The target, an NADH-flavin reductase from Corynebacterium callunae, posed a mixed chemical problem. Its site placed greasy helical side chains beside loops rich in polar groups, so a binder had to cover the first while replacing the water around the second. The binder was a nanobody, numbered here sequentially along its chain, as is the target. All structures and binding changes were computed, and none was checked by experiment.

Target: MAVVRDGAKARDLFGEDAVIIEKDALELASTDLAGLEVVVNAFSTSPDTAEKHIELSRNLVAAASANTRLVFILGAGSLTNPETGRPFVEVLRELPDAAAWINIPEQQFKQLEYLRTVDDVQWVGVSPQAQYPAEGPATTPQLGTDSLLLAADGQSHTTAGTMAIAIVDEIENPQHRNTRFTVSDA

Starting nanobody: QVQLVESGGGLVQPGGSLRLSCAASGILLSFFYYGWYRQAPGKQRELVARSLGPSLITYADSVKGRFTISRDNDKSTVYLQMNSLKPEDTAVYYCNIELSDGFGGYYYESWGQGTQVTVSS

Predicted starting complex, target first:
Amino acid sequence: MAVVRDGAKARDLFGEDAVIIEKDALELASTDLAGLEVVVNAFSTSPDTAEKHIELSRNLVAAASANTRLVFILGAGSLTNPETGRPFVEVLRELPDAAAWINIPEQQFKQLEYLRTVDDVQWVGVSPQAQYPAEGPATTPQLGTDSLLLAADGQSHTTAGTMAIAIVDEIENPQHRNTRFTVSDA
Amino acid sequence: QVQLVESGGGLVQPGGSLRLSCAASGILLSFFYYGWYRQAPGKQRELVARSLGPSLITYADSVKGRFTISRDNDKSTVYLQMNSLKPEDTAVYYCNIELSDGFGGYYYESWGQGTQVTVSS
């Protein structure tokens, strides 16, 4: 397993055991991915550079061999809010001061829209729920498809530990192909 | 638009109890962390209790075992049950909500106007 990173996300999710490719996302080539069975995109951006989510996804798709599976850690903004039938990013967009950060969930939504057009490379997207804390207990992942979920406590959250368990489970026993699924804490 | 309105404060004798309420409008509480903070005269605002849900609650050491945070999503209300009150609990108490991608994706918080709690004989 190799993890492509630009930021701290990969170390928070997987610790020091992951193989990290520390290269500019726009400079990845097929030789950088050669022989890799699974590549995890744990890329993070600032609001000003959030368009890199799509650019990196294009580069990974172009560089991956037919036998490489790409795993994309996505945001929650593209999940459907079951109360309205509309994307969660619409809730985020209406929050005060959203202009400072909204480009990140917006670009991650466009990233998913791009990935959904990709047929010739194996990929899977994994989205957390509305609250995505770095701390807190890992729980048994509860899986969904495209909607916000509530954990047993009636709250929408996914800890970093629960997210990591779900990603490892999917890598070891693939249940999803060329689609996005979501993960909730138990 | 998001609004948080605290109530339930007042004057109470040492050893007494109060229950604070925070009515939230314009949001679904199930998406948010919720908490109580307090600010005594001349001091910085400090955390009292913060929760994502029953299994993820933080209390300040000074209130552990005496205060309990809870919520009712159907009523969009957050509560703070305060027992065994002491004079040092005297402060303005503020309700807070927070929504975040803890990896830098999005961040929002909102505060109520505050409710005064005074503990004196």

Each mutant was compared with the parent, the best design up to that point. Residues belong to the binder unless labelled as the target's.

## S30N and G105V

Together, S30N and G105V appeared in the model to impair binding greatly. In CDR1, N30 kept serine's backbone hydrogen bond to target S156 and added contact with target L150. In CDR3, V105 pressed against target I104, which glycine had only grazed, while S100 lost its backbone bond to target Y132. The added bulk may have displaced the loop.

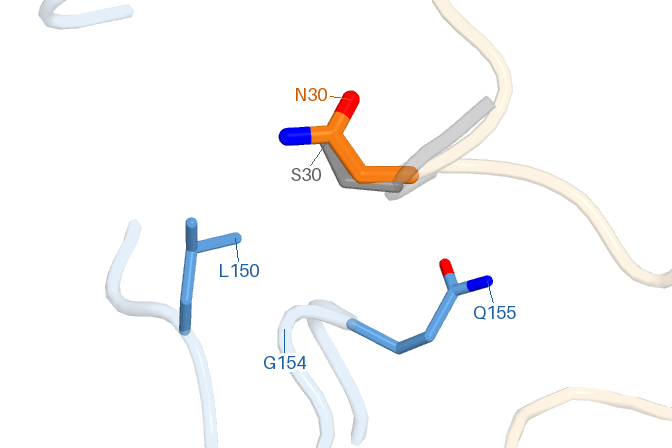
S30N near target L150, G154 and Q155, with the old side chain gray, the new one orange and target residues blue. Only one of the repeated predictions is pictured each time, with dashes for its possible hydrogen bonds; the text counts only contacts that most of the models share.

## G105V and Y106F

The G105V/Y106F mutant looked like a large step backward in predicted binding. Y106 had rested on target L92 and W101 and hydrogen-bonded to the backbone of target A130. Phenylalanine, lacking the hydroxyl, kept only W101, and V105 now met target T45. Either mutation could have been responsible.

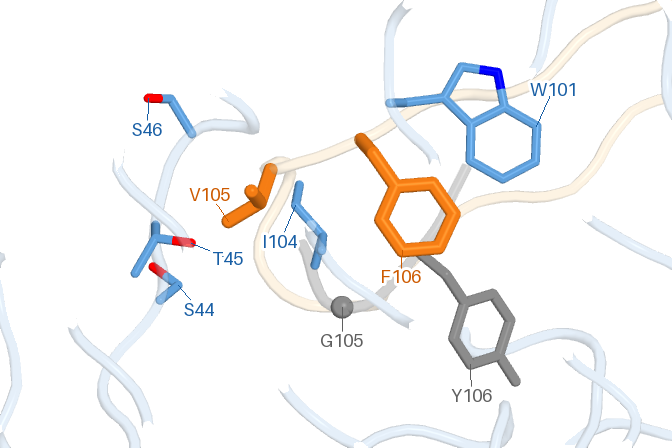
Y106F and G105V near target T45, W101 and I104, with the old binder laid onto the new pose.

## F32L and L99E

Were the binder to take on F32L and L99E, the predicted result would be a severe loss of binding. No reliable pose emerged. F32 had bonded to target Q155 through its backbone, and L99 had lain against target F88, A130 and Q131, a largely nonpolar spot where a charge was probably costly.

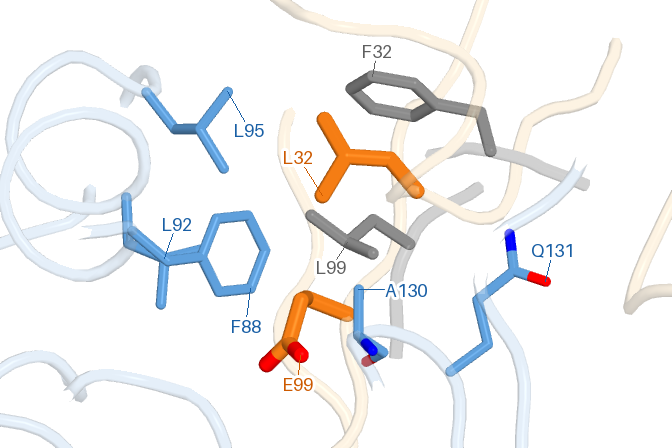
L99E and F32L near target F88, L92, L95, A130 and Q131.

## L29I, F32H, S100E and Y107W

The combination of L29I, F32H, S100E and Y107W was predicted to weaken binding sharply. In the parent, L29 had grazed target Q155, while the other three made backbone bonds to target Q155, Q131, Y132 and W101. The mutant could not be placed with confidence, leaving the cause unresolved.

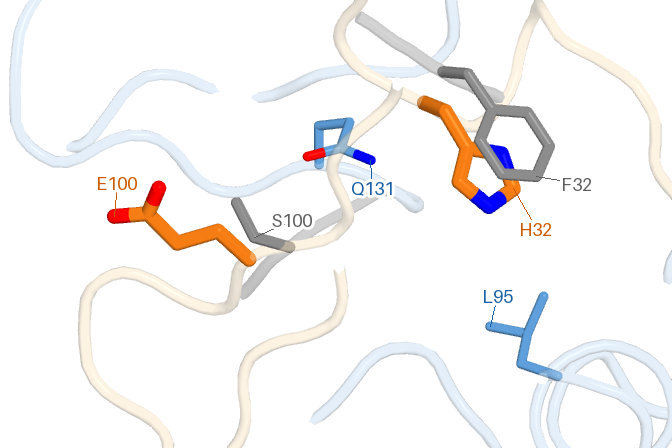
S100E and F32H near target L95 and Q131.

## F103H

Carrying F103H, the binder was probably no different from the parent in predicted strength. Histidine in CDR3 kept target Y132 and A134, gave up target K9, D12 and A160, and hydrogen-bonded to the backbone of target P133. The new bond may have offset the smaller contact surface.

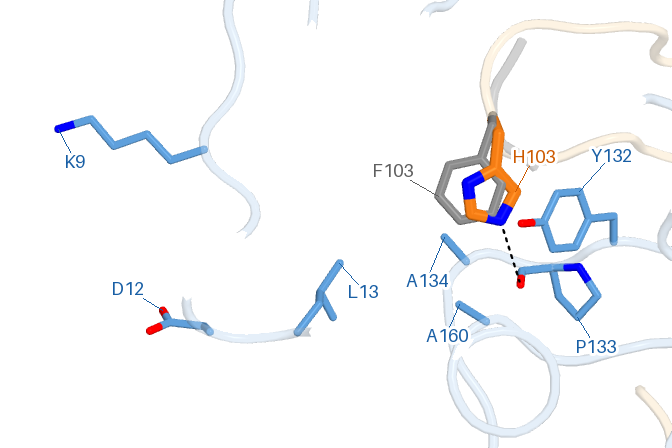
F103H near target K9, D12, Y132, P133, A134 and A160.

## G102S

For G102S, the prediction was essentially no change in affinity. Serine preserved the backbone pairing with target Y132, added a bond to that residue's backbone and touched target P133 and A134. Extra contacts brought no evident gain, and the starting design remained the parent.

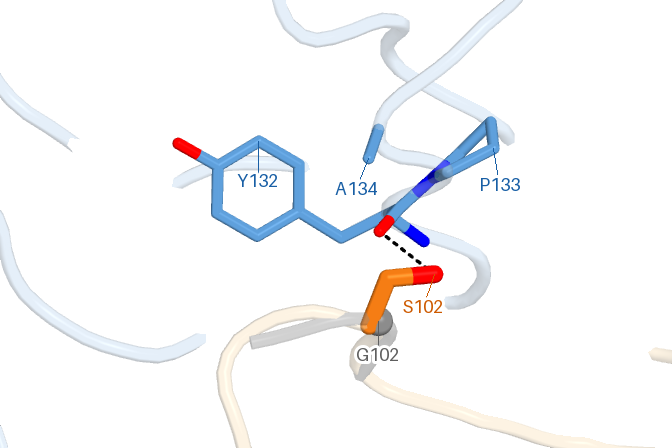
G102S beside target Y132, P133 and A134.

## F32N, L52R, G105N and Y108W

Modelled together, F32N, L52R, G105N and Y108W appeared to impair binding heavily. In CDR2, L52 had touched target Q131 and H157 and bonded to target Q155, whereas arginine found no stable partner. N32 and W108 retained their predecessors' contacts, and N105 met target I104. The loss at 52 was the most visible suspect, though it was not isolated.

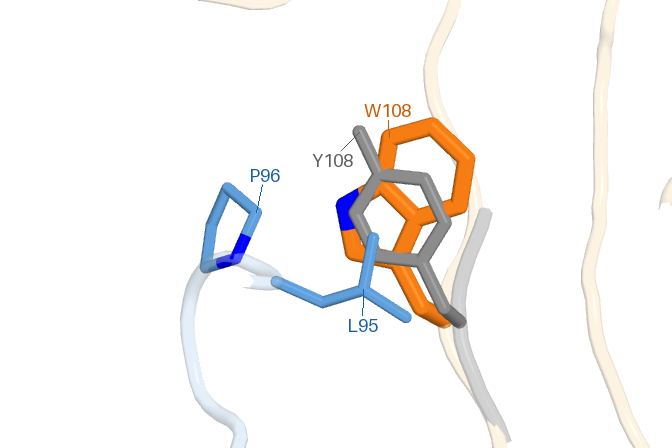
Y108W against target L95 and P96.

## L28I

The L28I mutant looked like an improvement in predicted binding and became the parent. Both side chains lay against target E83, so the contacts did not explain the gain. Isoleucine branches closer to the backbone and may have steadied CDR1.

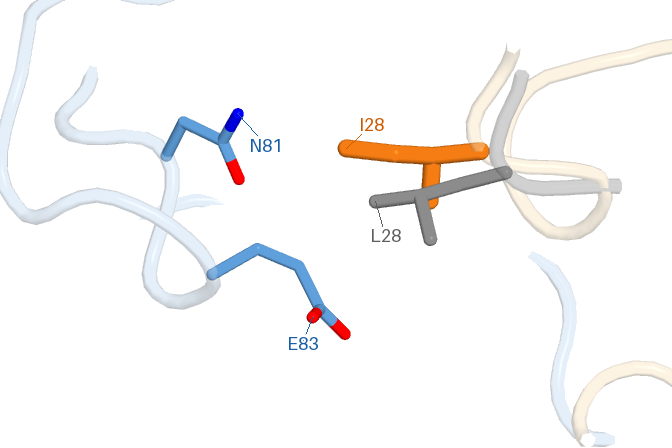
L28I near target N81 and E83.

## L29P, F31N, S55F and S100V

With L29P, F31N, S55F and S100V, the expected result was a major loss of binding. The model gave no trustworthy pose. F31 had nestled among target N81, F88, A130 and L148, a space that a small amide would probably fill poorly. Proline could also have distorted CDR1, and the roles of F55 and V100 were unclear.

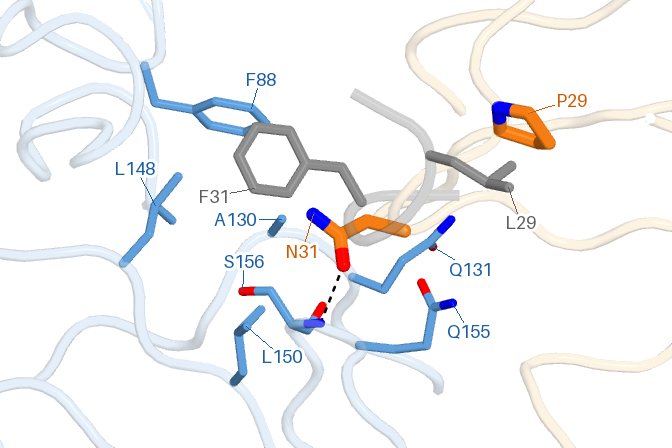
F31N and L29P near target F88, A130, L148 and Q155.

## S100E, G102S, F103H and G104A

The CDR3 set S100E, G102S, F103H and G104A was predicted to strengthen binding, and all four were carried forward. E100 kept the backbone bonds to target Q131 and Y132, S102 added bonds to the backbone of target Y132 and A134, and H103 settled against target A42 and Y132. A104 made only glancing contact. Elsewhere, L29 and S30 gained backbone bonds to target Q155, while L99 left target F88 and A130 and Y106 lost its bond to A130.

Replacing two glycines may have stiffened the loop, but no single mutation earned the credit. G102S and F103H had each been neutral alone, and S100E had appeared in a much poorer mutant, so context probably mattered.

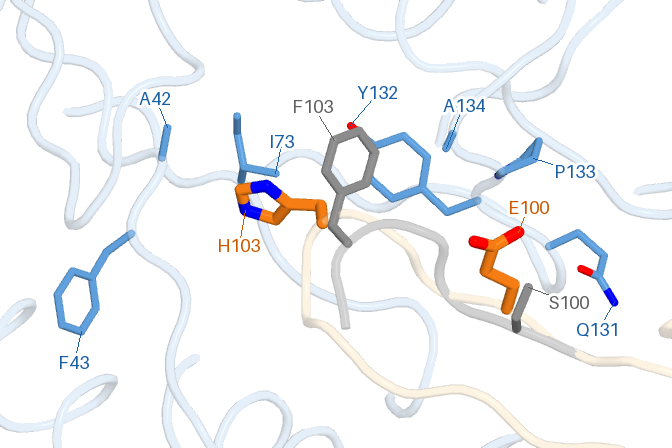
F103H and S100E near target A42, I73, Q131 and Y132.

## F31G and G105N

Carrying F31G and G105N, the binder was predicted to be weaker than the parent. Glycine still made backbone bonds but lost the ring's packing against target N81, F88, A130 and L148. N105 only brushed target K9. The pose shifted, taking I28 off target E83, plausibly because an anchor had gone.

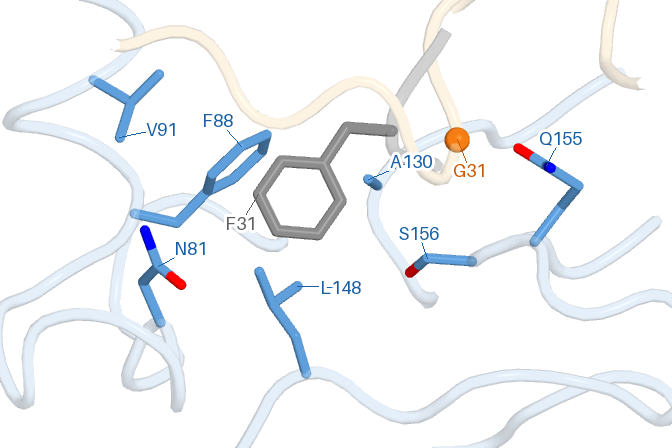
F31G near target N81, F88, A130 and L148.

## L52I and L99D

For L52I with L99D, the prediction was a steep loss of affinity. I52 kept all of leucine's partners. D99 exchanged packing on target L92 for a hydrogen bond to target Q131, while F32 and E98 lost backbone bonds and Y106 left L92. As with L99E, an acid beside the greasy patch was the likelier culprit.

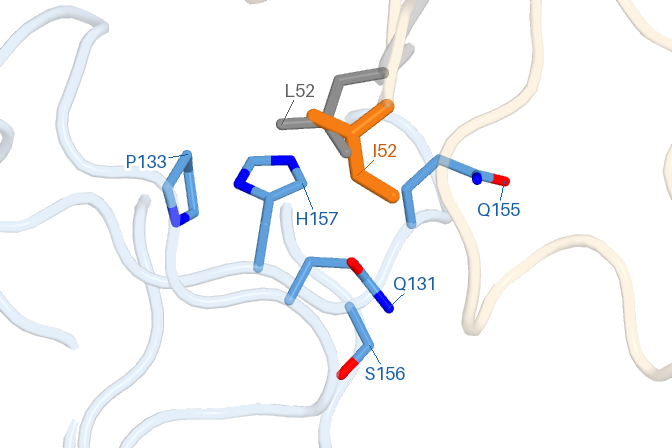
L52I near target Q131, Q155 and H157.

## S30A and P54A

In the model, S30A and P54A appeared to enhance binding, and the pair entered the parent. A30 shed serine's packing on target Q155 but kept the backbone bonds to target Q155 and S156. In CDR2, A54 replaced packing on target D153 with a backbone hydrogen bond to it. Proline lacks the amide hydrogen that alanine offers, which could explain the gain, although neither mutation was tried alone.

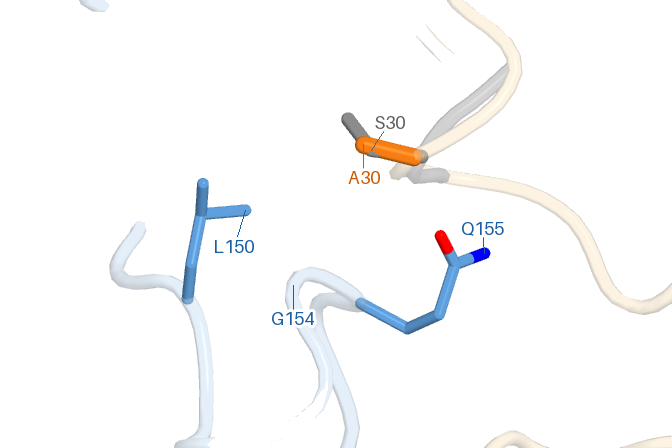
S30A near target L150, G154 and Q155.

## A30Q and Y108L

The A30Q/Y108L mutant looked like a major setback in computed binding. Q30 reached target L150 but lost the backbone bond to target Q155, and framework residue N73 lost its bonds to target G154 and Q155. L108 kept target L95 but traded target P96 for W101. The longer side chain at 30 may have pried the polar loop away.

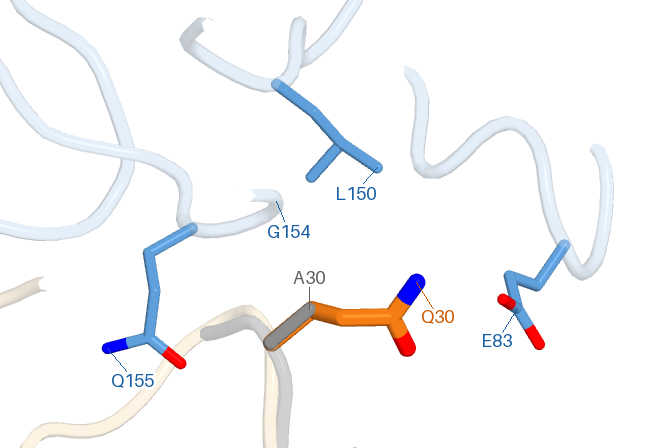
A30Q near target E83, L150, G154 and Q155.

## A30F and F32H

Were A30F and F32H adopted, the model foresaw a large loss of binding. F30 also reached target L150, and bonds from positions 29, 30 and 73 to target Q155 disappeared. H32 kept its backbone bond but left target L95, which F32 had come to cover. Asparagine, glutamine and phenylalanine at 30 had now all accompanied losses, suggesting limited room, though each came with another mutation.

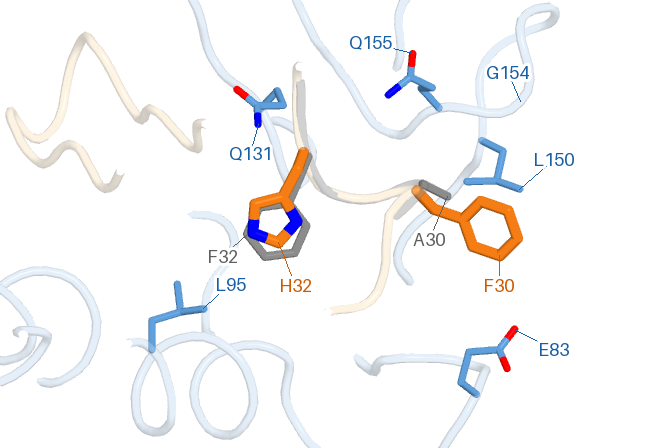
A30F and F32H near target L95, L150 and Q155.

## G105N and Y107I

The pairing of G105N and Y107I was predicted to weaken binding greatly. N105 again grazed target K9 instead of target I104, and I107 lost tyrosine's light touch on target W101. Distant L29 and A30 lost their bonds to target Q155. Every mutant replacing G105 had fared worse, hinting that the loop needed glycine's small size or flexibility.

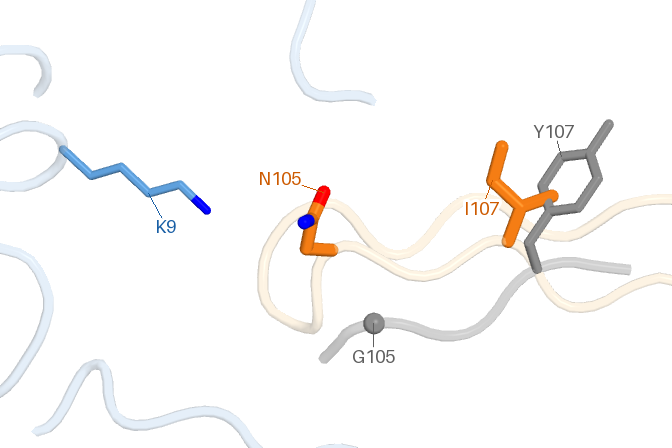
G105N and Y107I, with target K9.

## Y107H and Y108R

Carrying Y107H and Y108R, the binder was probably far weaker than the parent, by prediction. H107 made no lasting contact. R108 abandoned target L95 and P96 for target W101, and Y106 left target L92. A flexible, charged side chain seemed a poor substitute for a ring on that nonpolar surface.

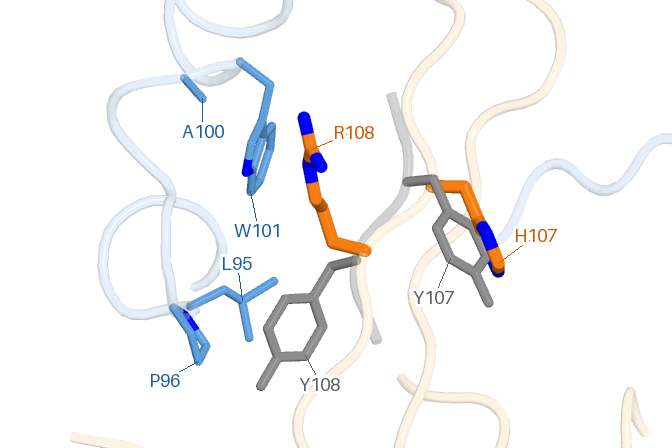
Y108R and Y107H near target L95, P96 and W101.

## Y107S

For Y107S, the predicted affinity was about unchanged, and the parent was retained. Tyrosine had scarcely touched target W101, and serine made a backbone bond to it. The ring thus seemed dispensable, which cast more suspicion on G105N and Y108R in the preceding mutants.

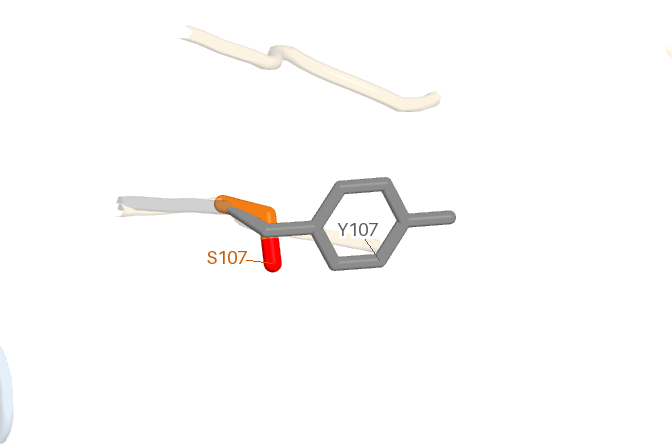
Y107S, with no target residue close enough to be drawn.

## The resulting design

The best design carried L28I, S30A, P54A, S100E, G102S, F103H and G104A. It was predicted to bind far better than the starting nanobody, with a confidently modelled interface.

Final nanobody: QVQLVESGGGLVQPGGSLRLSCAASGIILAFFYYGWYRQAPGKQRELVARSLGASLITYADSVKGRFTISRDNDKSTVYLQMNSLKPEDTAVYYCNIELEDSHAGYYYESWGQGTQVTVSS

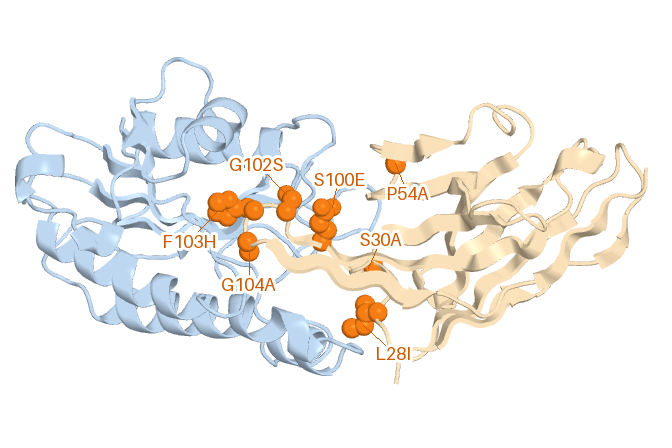
The final complex, with the target pale blue, the binder pale orange and the side chains that differ from the start as orange spheres.

The predictions favored backbone hydrogen bonds along the target's loops. Positions 29, 30, 32 and 54, helped by the framework side chains R71 and N73, held target D153 to S156, with alanine suiting 30 and 54. Positions 31, 98, 100 and 102 held target Q131 to A134, where E100, S102, H103 and A104 were favored as a group.

On the greasy surfaces, the predictions favored F31 against target F88 and L148, F32 and Y108 against target L95, and L99 and Y106 against target L92. Isoleucine was preferred at 28, and 107 tolerated serine. Judging from combined mutants, the changes to avoid were bulk at 30, acids at 99, replacement of G105 and loss of the rings at 31, 32 and 108.